# A nanobody against a helix-turn-helix DNA-binding protein

This site on a helix-turn-helix DNA-binding protein poses a mixed chemical problem. Its helices expose small and branched hydrophobic side chains among charged ones, while a neighboring glycine-rich loop offers mostly backbone. A binder has to cover the nonpolar surface without stranding the polar groups around it.

Target sequence: MVHMTETKTAAPTFLTLADIARVIGVGIDSMRVYHQRASRNRRANAPKPGDLPAPDETFGRSPVWSAETVTEWIASRPGRGAGGGRPPRQA

Starting nanobody: EVQLVESGGGLVQAGGSLRLSCAASGSISSDAVMGWYRQAPGKQRVVVASILSEDIIYYSNSVKGRFTISRDNAKNTVYLQMNSLKPEDTAVYYCWLQNGGGPPYWGQGTQVTVSS

Computed backbone of the complex, before any changes:
């Protein structure tokens, strides 16, 4: 989907699921699984760490997430090493 | 393995400028996500800016128009040009990088202090 906003500073940028898949370097099928699983967890009142958050909007039939939401999600994803979504305290 | 090395922090007077650099070592794709967080004393860490893709750059409202994030793919380095600095910008600035679908890597942080 083509974004309606360009380099202006006033409007947020929104990402589709395909955009997020490209951004984090996973296949669209994996990204669909992430979305479906996170949605199921939310509806069961059992969200898990690292779940893709709820879409910020729906454009037509496509869910979209703001760039802020995607950035915060990526940075907070759990990992196996130091820094797993959080910077070291006191450097 | 990826290592992040931050530089460019320091003490500057209000109204001044600094440029932060974060060089990534190791094998990094040219489309890796890179960005900056900051943590001010007594406050929670907050997003400053990120390059999600060539076409998608995010800035927090508190830094829009004053800070510019950019990257040099040949050097695997992300920059944060910080202009019109204010005392409220005083914080430890952390770079981060997400590569290949895994969780992000984080730098050790660099102190920026803006005196009035």
């Amino acid at each position: 989907m083509v974004h309606m906003t360009e380099t202006k500073t006033a409007a947020p940028t929104f990402l589709t699921l395909a955009d997020i898949a490209r951004v984090i370097g996973v296949g669209i099928d994996s990204m669909r699984v992430y979305h479906q699983r996170a949605s199921r967890n939310r509806r069961a009142n059992a969200p898990k760490p690292g779940d893709l958050p709820a879409p910020d909007e729906t454009f037509g039939r496509s869910p979209v997430w703001s760039a802020e939401t995607v950035t915060e999600w990526i940075a907070s994803r759990p990992g196996r090493g130091a820094g797993g979504g959080r910077p070291p305290r006191q450097a | 393995e990826v290592q992040l090395v931050e530089s460019g922090g320091g003490l500057v007077q209000a109204g001044g400028s600094l440029r932060l650099s974060c060089a990534a070592s190791g094998s990094i794709s040219s489309d890796a996500v890179m960005g900056w967080y900051r943590q001010a004393p007594g406050k929670q860490r907050v997003v400053v800016a990120s390059i999600l893709s060539e076409d998608i750059i995010y800035y927090s409202n508190s830094v829009k128009g004053r800070f510019t994030i950019s990257r040099d793919n040949a050097k695997n380095t992300v920059y944060l040009q910080m202009n019109s600095l204010k005392p409220e910008d005083t914080a430890v600035y952390y770079c981060w990088l997400q590569n290949g679908g895994g969780p992000p890597y984080w730098g050790q942080g660099t102190q920026v202090t803006v005196s009035s």

Numbering runs sequentially along each chain rather than by an antibody scheme, and residues belong to the nanobody unless marked as the target's. All structures and binding effects here are computed and would need confirming by experiment. Each variant is compared with the parent sequence, the best design up to that point.

## CDR3 and its neighbors on the target helices

The first variant carries V33->I, E54->D and Q98->L. V33 rests on target V23, E54 has no stable contact, and Q98 lies against target I24 and I74, hydrogen bonding to the I24 backbone. Predicted affinity falls sharply, and no reliable complex emerges. Leucine cannot make glutamine's hydrogen bond, though any of the mutations could be responsible.

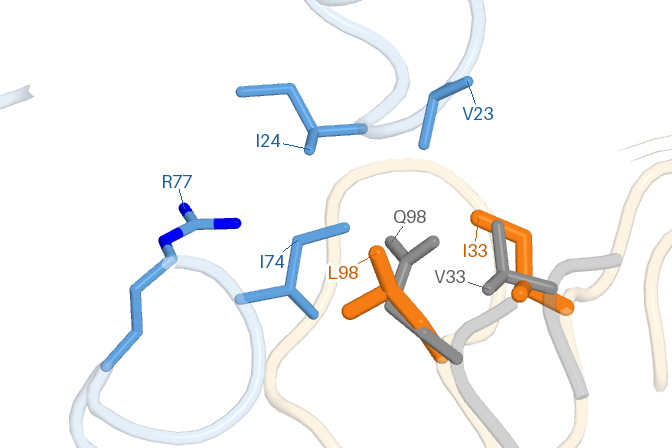
Q98->L and V33->I near target V23, I24 and I74, with old side chains gray, new ones orange and target residues blue. In every panel, a dashed line is a polar contact in that particular model; the discussion ignores those that don't recur across predictions.

Next come S50->T and P104->I. S50 hydrogen bonds to target T71, and P104 sits against target A75. The pair is predicted to diminish binding greatly, leaving the placement uncertain. Threonine keeps the hydroxyl but adds a methyl that may not fit, while losing proline may loosen CDR3.

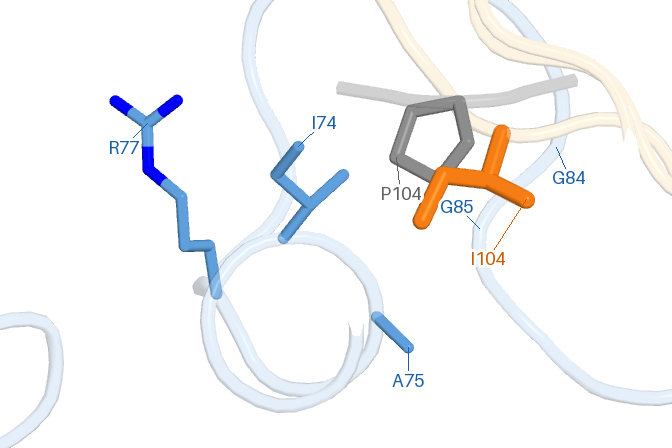
P104->I near target I74, A75 and R77.

Q98->R, G100->R and G102->S all alter CDR3. Q98 still holds target I24 and I74, while G100 grazes target I24 and G25, and G102 grazes target R77. This variant is expected to be a stronger binder and becomes the parent sequence. In a shifted pose, R98 hydrogen bonds to the backbone of target I74, R77 and P78, and R100 to that of target R22 and V23. S102 only brushes target G79. Arginine's reach toward exposed carbonyls may help, although no single mutation can be credited.

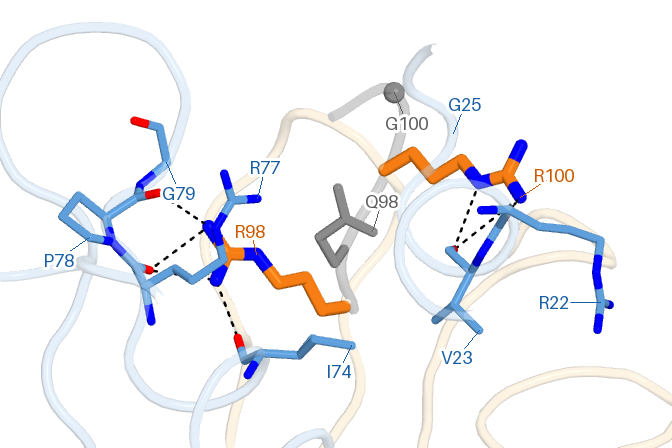
Q98->R and G100->R among target R22, V23, I74, R77 and P78.

## CDR2 and CDR3 on either side of the patch

E54->L changes a residue without a lasting contact, and Y58->N replaces a ring that lies on target A67 and E68 and hydrogen bonds to E68. By the model, the variant is less likely to bind. N58 keeps both neighbors and bonds to the target E68 backbone, while L54 finds no partner. The contacts offer little explanation, though an exposed leucine could be a cost.

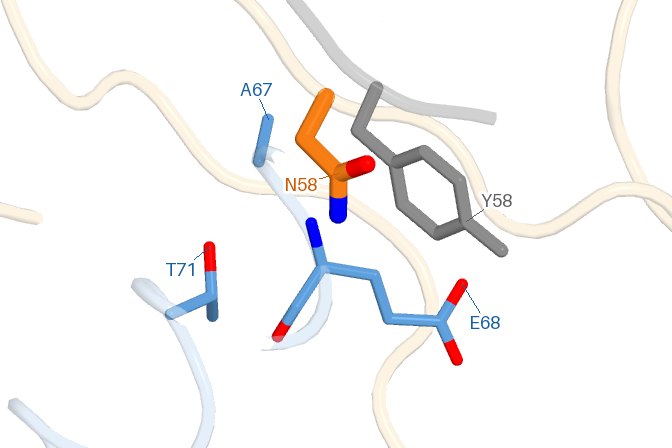
Y58->N beside target A67, E68 and T71.

R98->Q is paired with N99->Q. R98 binds the backbone of target I74, R77 and P78, whereas N99 has no consistent contact. Predicted affinity drops steeply. Q98 retains only packing against target I74, and Q99 skims target I24. The pose moves, pulling L52 off target V70 and T71 and breaking R100's bond to target R22. These combined losses may outweigh a new salt bridge from E1 to target R80.

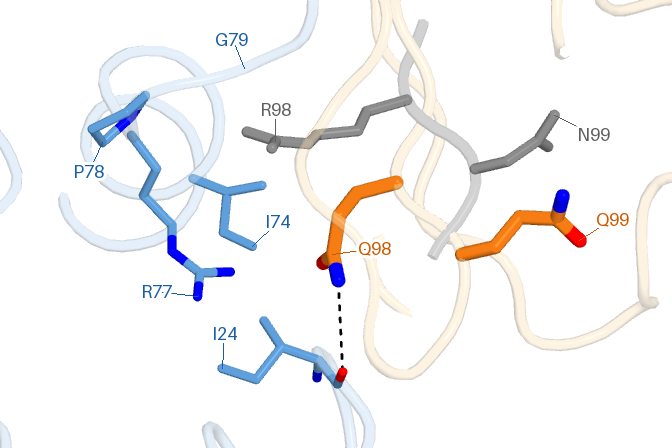
R98->Q and N99->Q near target I24, I74, R77 and P78.

L52->N and I56->L act on CDR2. L52 nestles among target L15, V23, A67, V70 and T71, and I56 also meets target L15. A much weaker binder is expected, with no dependable pose. Placing a polar amide in this largely hydrophobic cluster is the likelier cause, though the reshaped side chain at 56 may contribute.

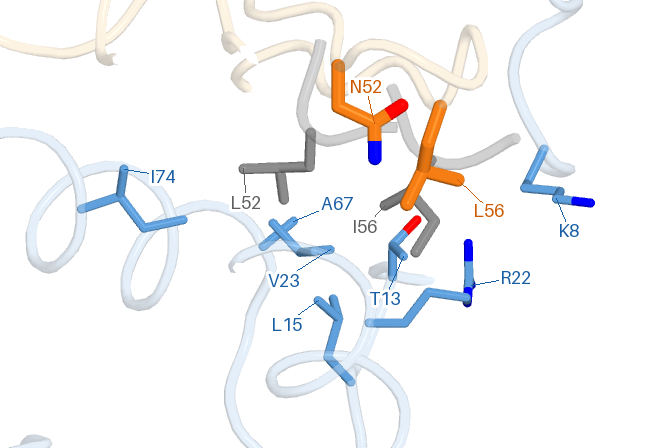
L52->N and I56->L, overlaid on the parent's pose, near target L15, V23 and A67.

Y58->N now accompanies R98->S. Y58 contacts target A67 and E68, and R98 bonds to the target backbone at I74, R77 and P78. Together they are predicted to boost binding, and both pass into the parent sequence. N58 again bonds to the target E68 backbone, S98 only grazes target I74, and P103 settles on target P78 and G79. R98's hydrogen bonds disappear, as do R100's, so they are evidently dispensable here. A small residue at 98 may let CDR3 lie more comfortably against the target loop.

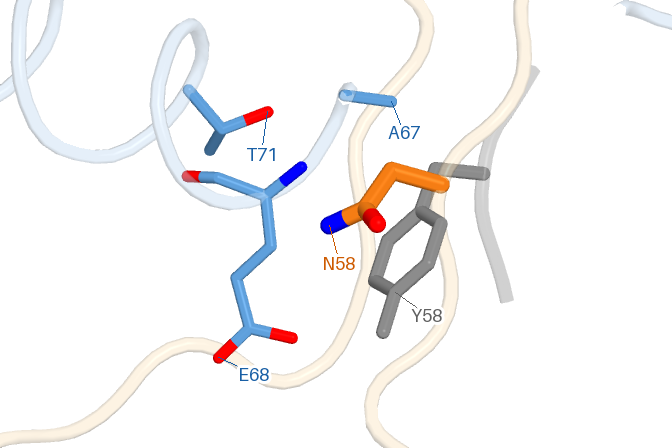
Y58->N with target A67, E68 and T71.

D55->Y, I56->W and P104->Y introduce aromatic rings. D55 has no regular partner, I56 touches target L15, and P104 touches target A75. The model makes this variant far less likely to bind and cannot place it reliably. Large rings at 56 and 104 may crowd surfaces that smaller side chains already cover.

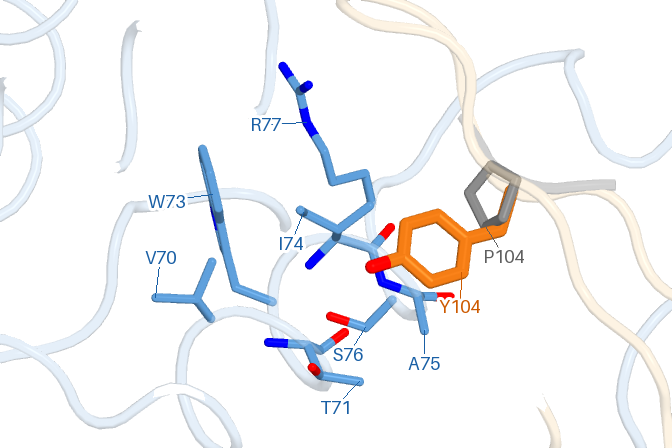
P104->Y, overlaid on the parent's pose, near target I74, A75 and R77.

S98->Y and P103->L replace a serine that brushes target I74 and a proline that rests on target P78 and G79. Predicted affinity falls a long way. Y98 lies against target I24 and I74 and bonds to the I24 backbone, but the pose shifts, L103 has no stable contact, and P104 leaves target A75. The new contacts probably cannot make up for the lost proline packing.

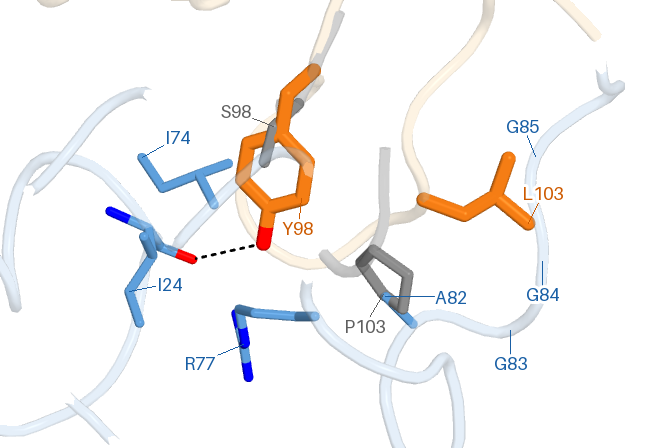
S98->Y and P103->L near target I24, I74 and R77.

## CDR2 around target V23 and T71

L52->V comes with S98->M. In this parent, L52 contacts target V23, A67 and V70, while S98 lightly touches target I74. The mutations are predicted to diminish binding severely, and no trustworthy pose remains. Valine is hydrophobic but may be too short to fill leucine's place, and methionine adds bulk at 98.

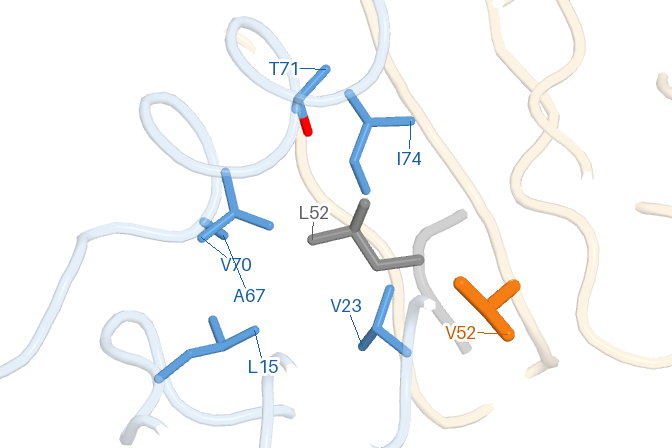
L52->V, overlaid on the parent's pose, among target V23, A67 and V70.

Another variant combines L52->V, at the same hydrophobic cluster, with S53->R, where serine skims target R22. It is expected to be a far weaker binder, again without a settled placement. R53 could be repelled by target R22, but the shared valine makes lost reach at 52 a plausible common cause.

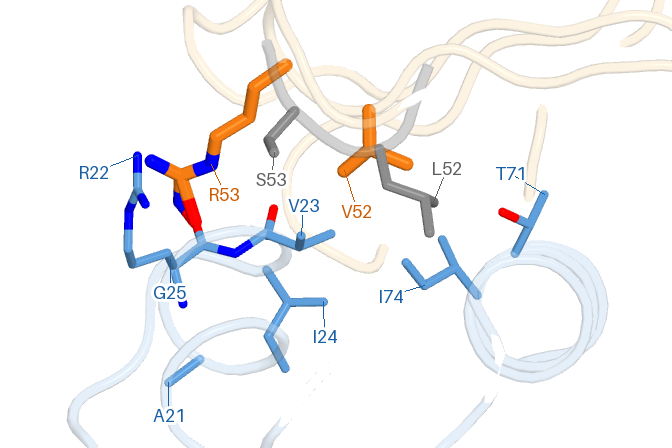
L52->V and S53->R near target R22, V23 and T71.

S50->V and S53->D alter the serines that hydrogen bond to target T71 and graze target R22, respectively. Predicted affinity plunges. The nanobody docks differently, with V50 against the target's D29, S30 and V33, and D53 in a salt bridge with target R40. Valine cannot bond to target T71, and its branching, like threonine's, may fit the original site poorly.

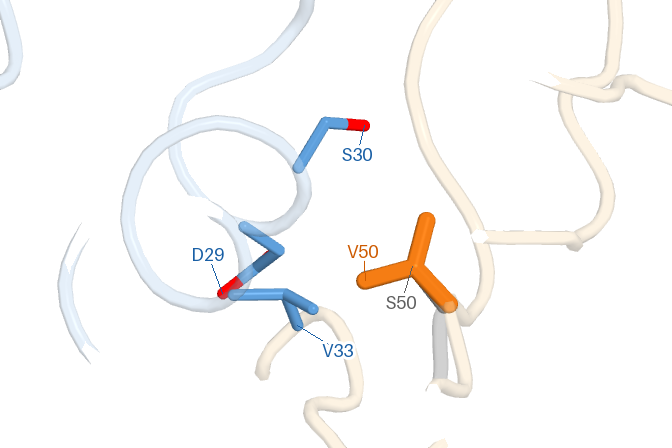
S50->V, with the parent overlaid on the variant's pose, near target D29, S30 and V33.

L52->H is joined by S102->T. L52 sits among target V23, A67 and V70, and S102 just reaches target R77. Binding is much less likely, by the model, and the complex is poorly defined. A flat, polar imidazole probably substitutes badly for leucine, although threonine's part is unresolved.

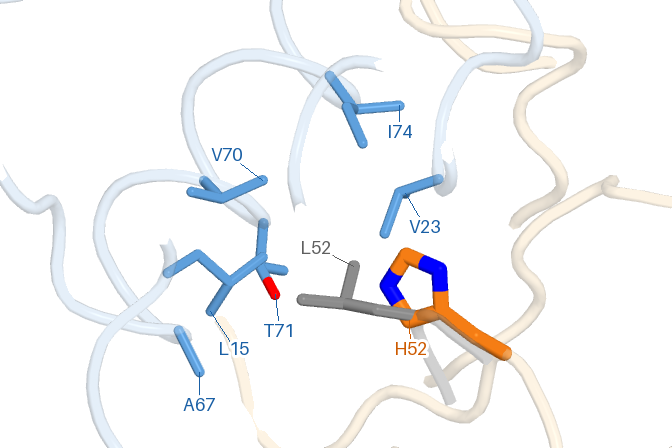
L52->H, overlaid on the parent's pose, among target V23, A67 and V70.

## The rim near target E68 and G25

N58->Y, S98->R and R100->N are made together. N58 bonds to the target E68 backbone, S98 brushes target I74, and R100 skims target V23, I24 and G25. A weaker binder is expected. Y58 keeps the packing without the hydrogen bond, and N100 touches as lightly as arginine did. R98 regains its backbone bonds but sits close to the like charge of target R77. As the pose shifts, P103 loses target P78 and P104 loses target A75. Repulsion and poorer proline packing may offset the restored bonds.

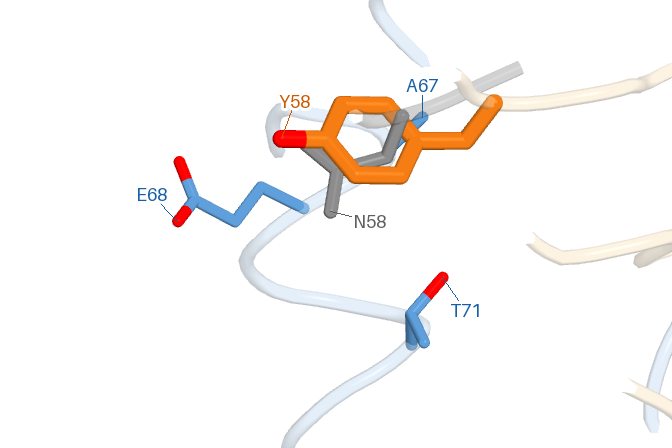
N58->Y beside target A67, E68 and T71.

D31->I changes a CDR1 residue with no stable contact, and S102->G removes a side chain that grazes target R77. Predicted affinity rises, making this the parent sequence. I31 lies against target I24 and G25, while G102 stays in light contact with target I74 and R77. D55 gains a salt bridge to target R22, and R100 bonds to the target G25 backbone. Isoleucine likely covers nonpolar surface that aspartate left unused, though glycine's flexibility may also help.

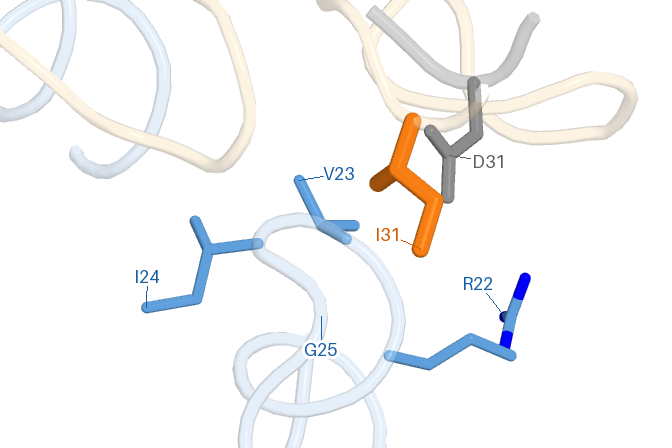
D31->I, with the parent overlaid on the variant's pose, near target V23, I24 and G25.

I31->K and D55->Y replace the residues that cover target I24 and G25 and pair with target R22. The combination is predicted to diminish binding. Neither K31 nor Y55 keeps a steady contact. Lysine probably prefers solvent to the nonpolar patch, and tyrosine cannot form the salt bridge, so either loss may matter.

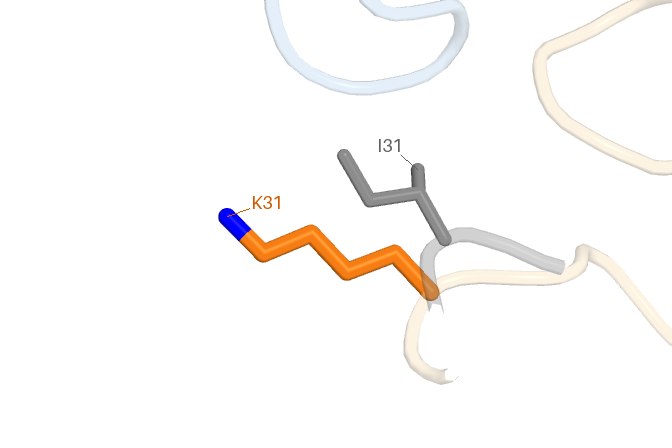
I31->K, with the parent overlaid on the variant's pose and no target residue near enough to draw.

## What this target wants

The best design differs from the start by D31->I, Y58->N, Q98->S and G100->R. It is expected to be a much stronger binder, and its interface is modelled with confidence.

Final nanobody: EVQLVESGGGLVQAGGSLRLSCAASGSISSIAVMGWYRQAPGKQRVVVASILSEDIINYSNSVKGRFTISRDNAKNTVYLQMNSLKPEDTAVYYCWLSNRGGPPYWGQGTQVTVSS

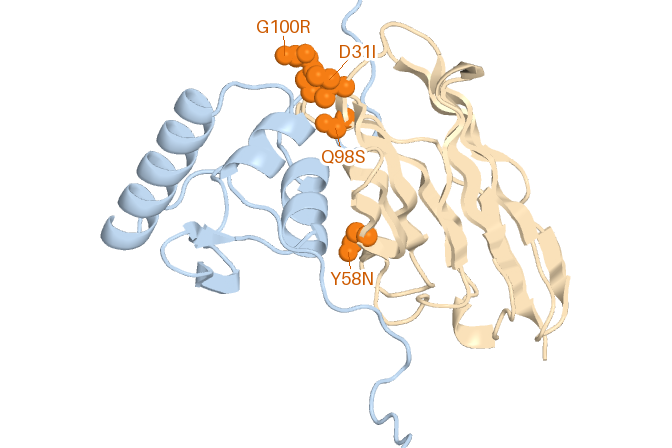
The final complex, with the target pale blue, the nanobody pale orange and side chains that differ from the start as orange spheres.

The predictions favor closely fitted hydrophobic side chains on the helices: L52 among target V23, A67 and V70, I56 on target L15, and I31 on target I24 and G25. W96, never varied here, covers target T71, I74 and A75, with Y37 and W106 also meeting target A75. In CDR3, the favored arrangement has a small residue at 98, P103 on target P78 and G79, and P104 on target A75 and R77.

Around this core, the predictions favor S50's hydroxyl at target T71, D55's negative charge at target R22, and hydrogen bonds from N58 and R100 to the backbone of target E68 and G25. Because mutations always come in groups, each preference is an inference. The model argues for avoiding shorter or polar residues at 52, branching at 50, charge at 31, bulk at 56 or 98, and replacement of either CDR3 proline.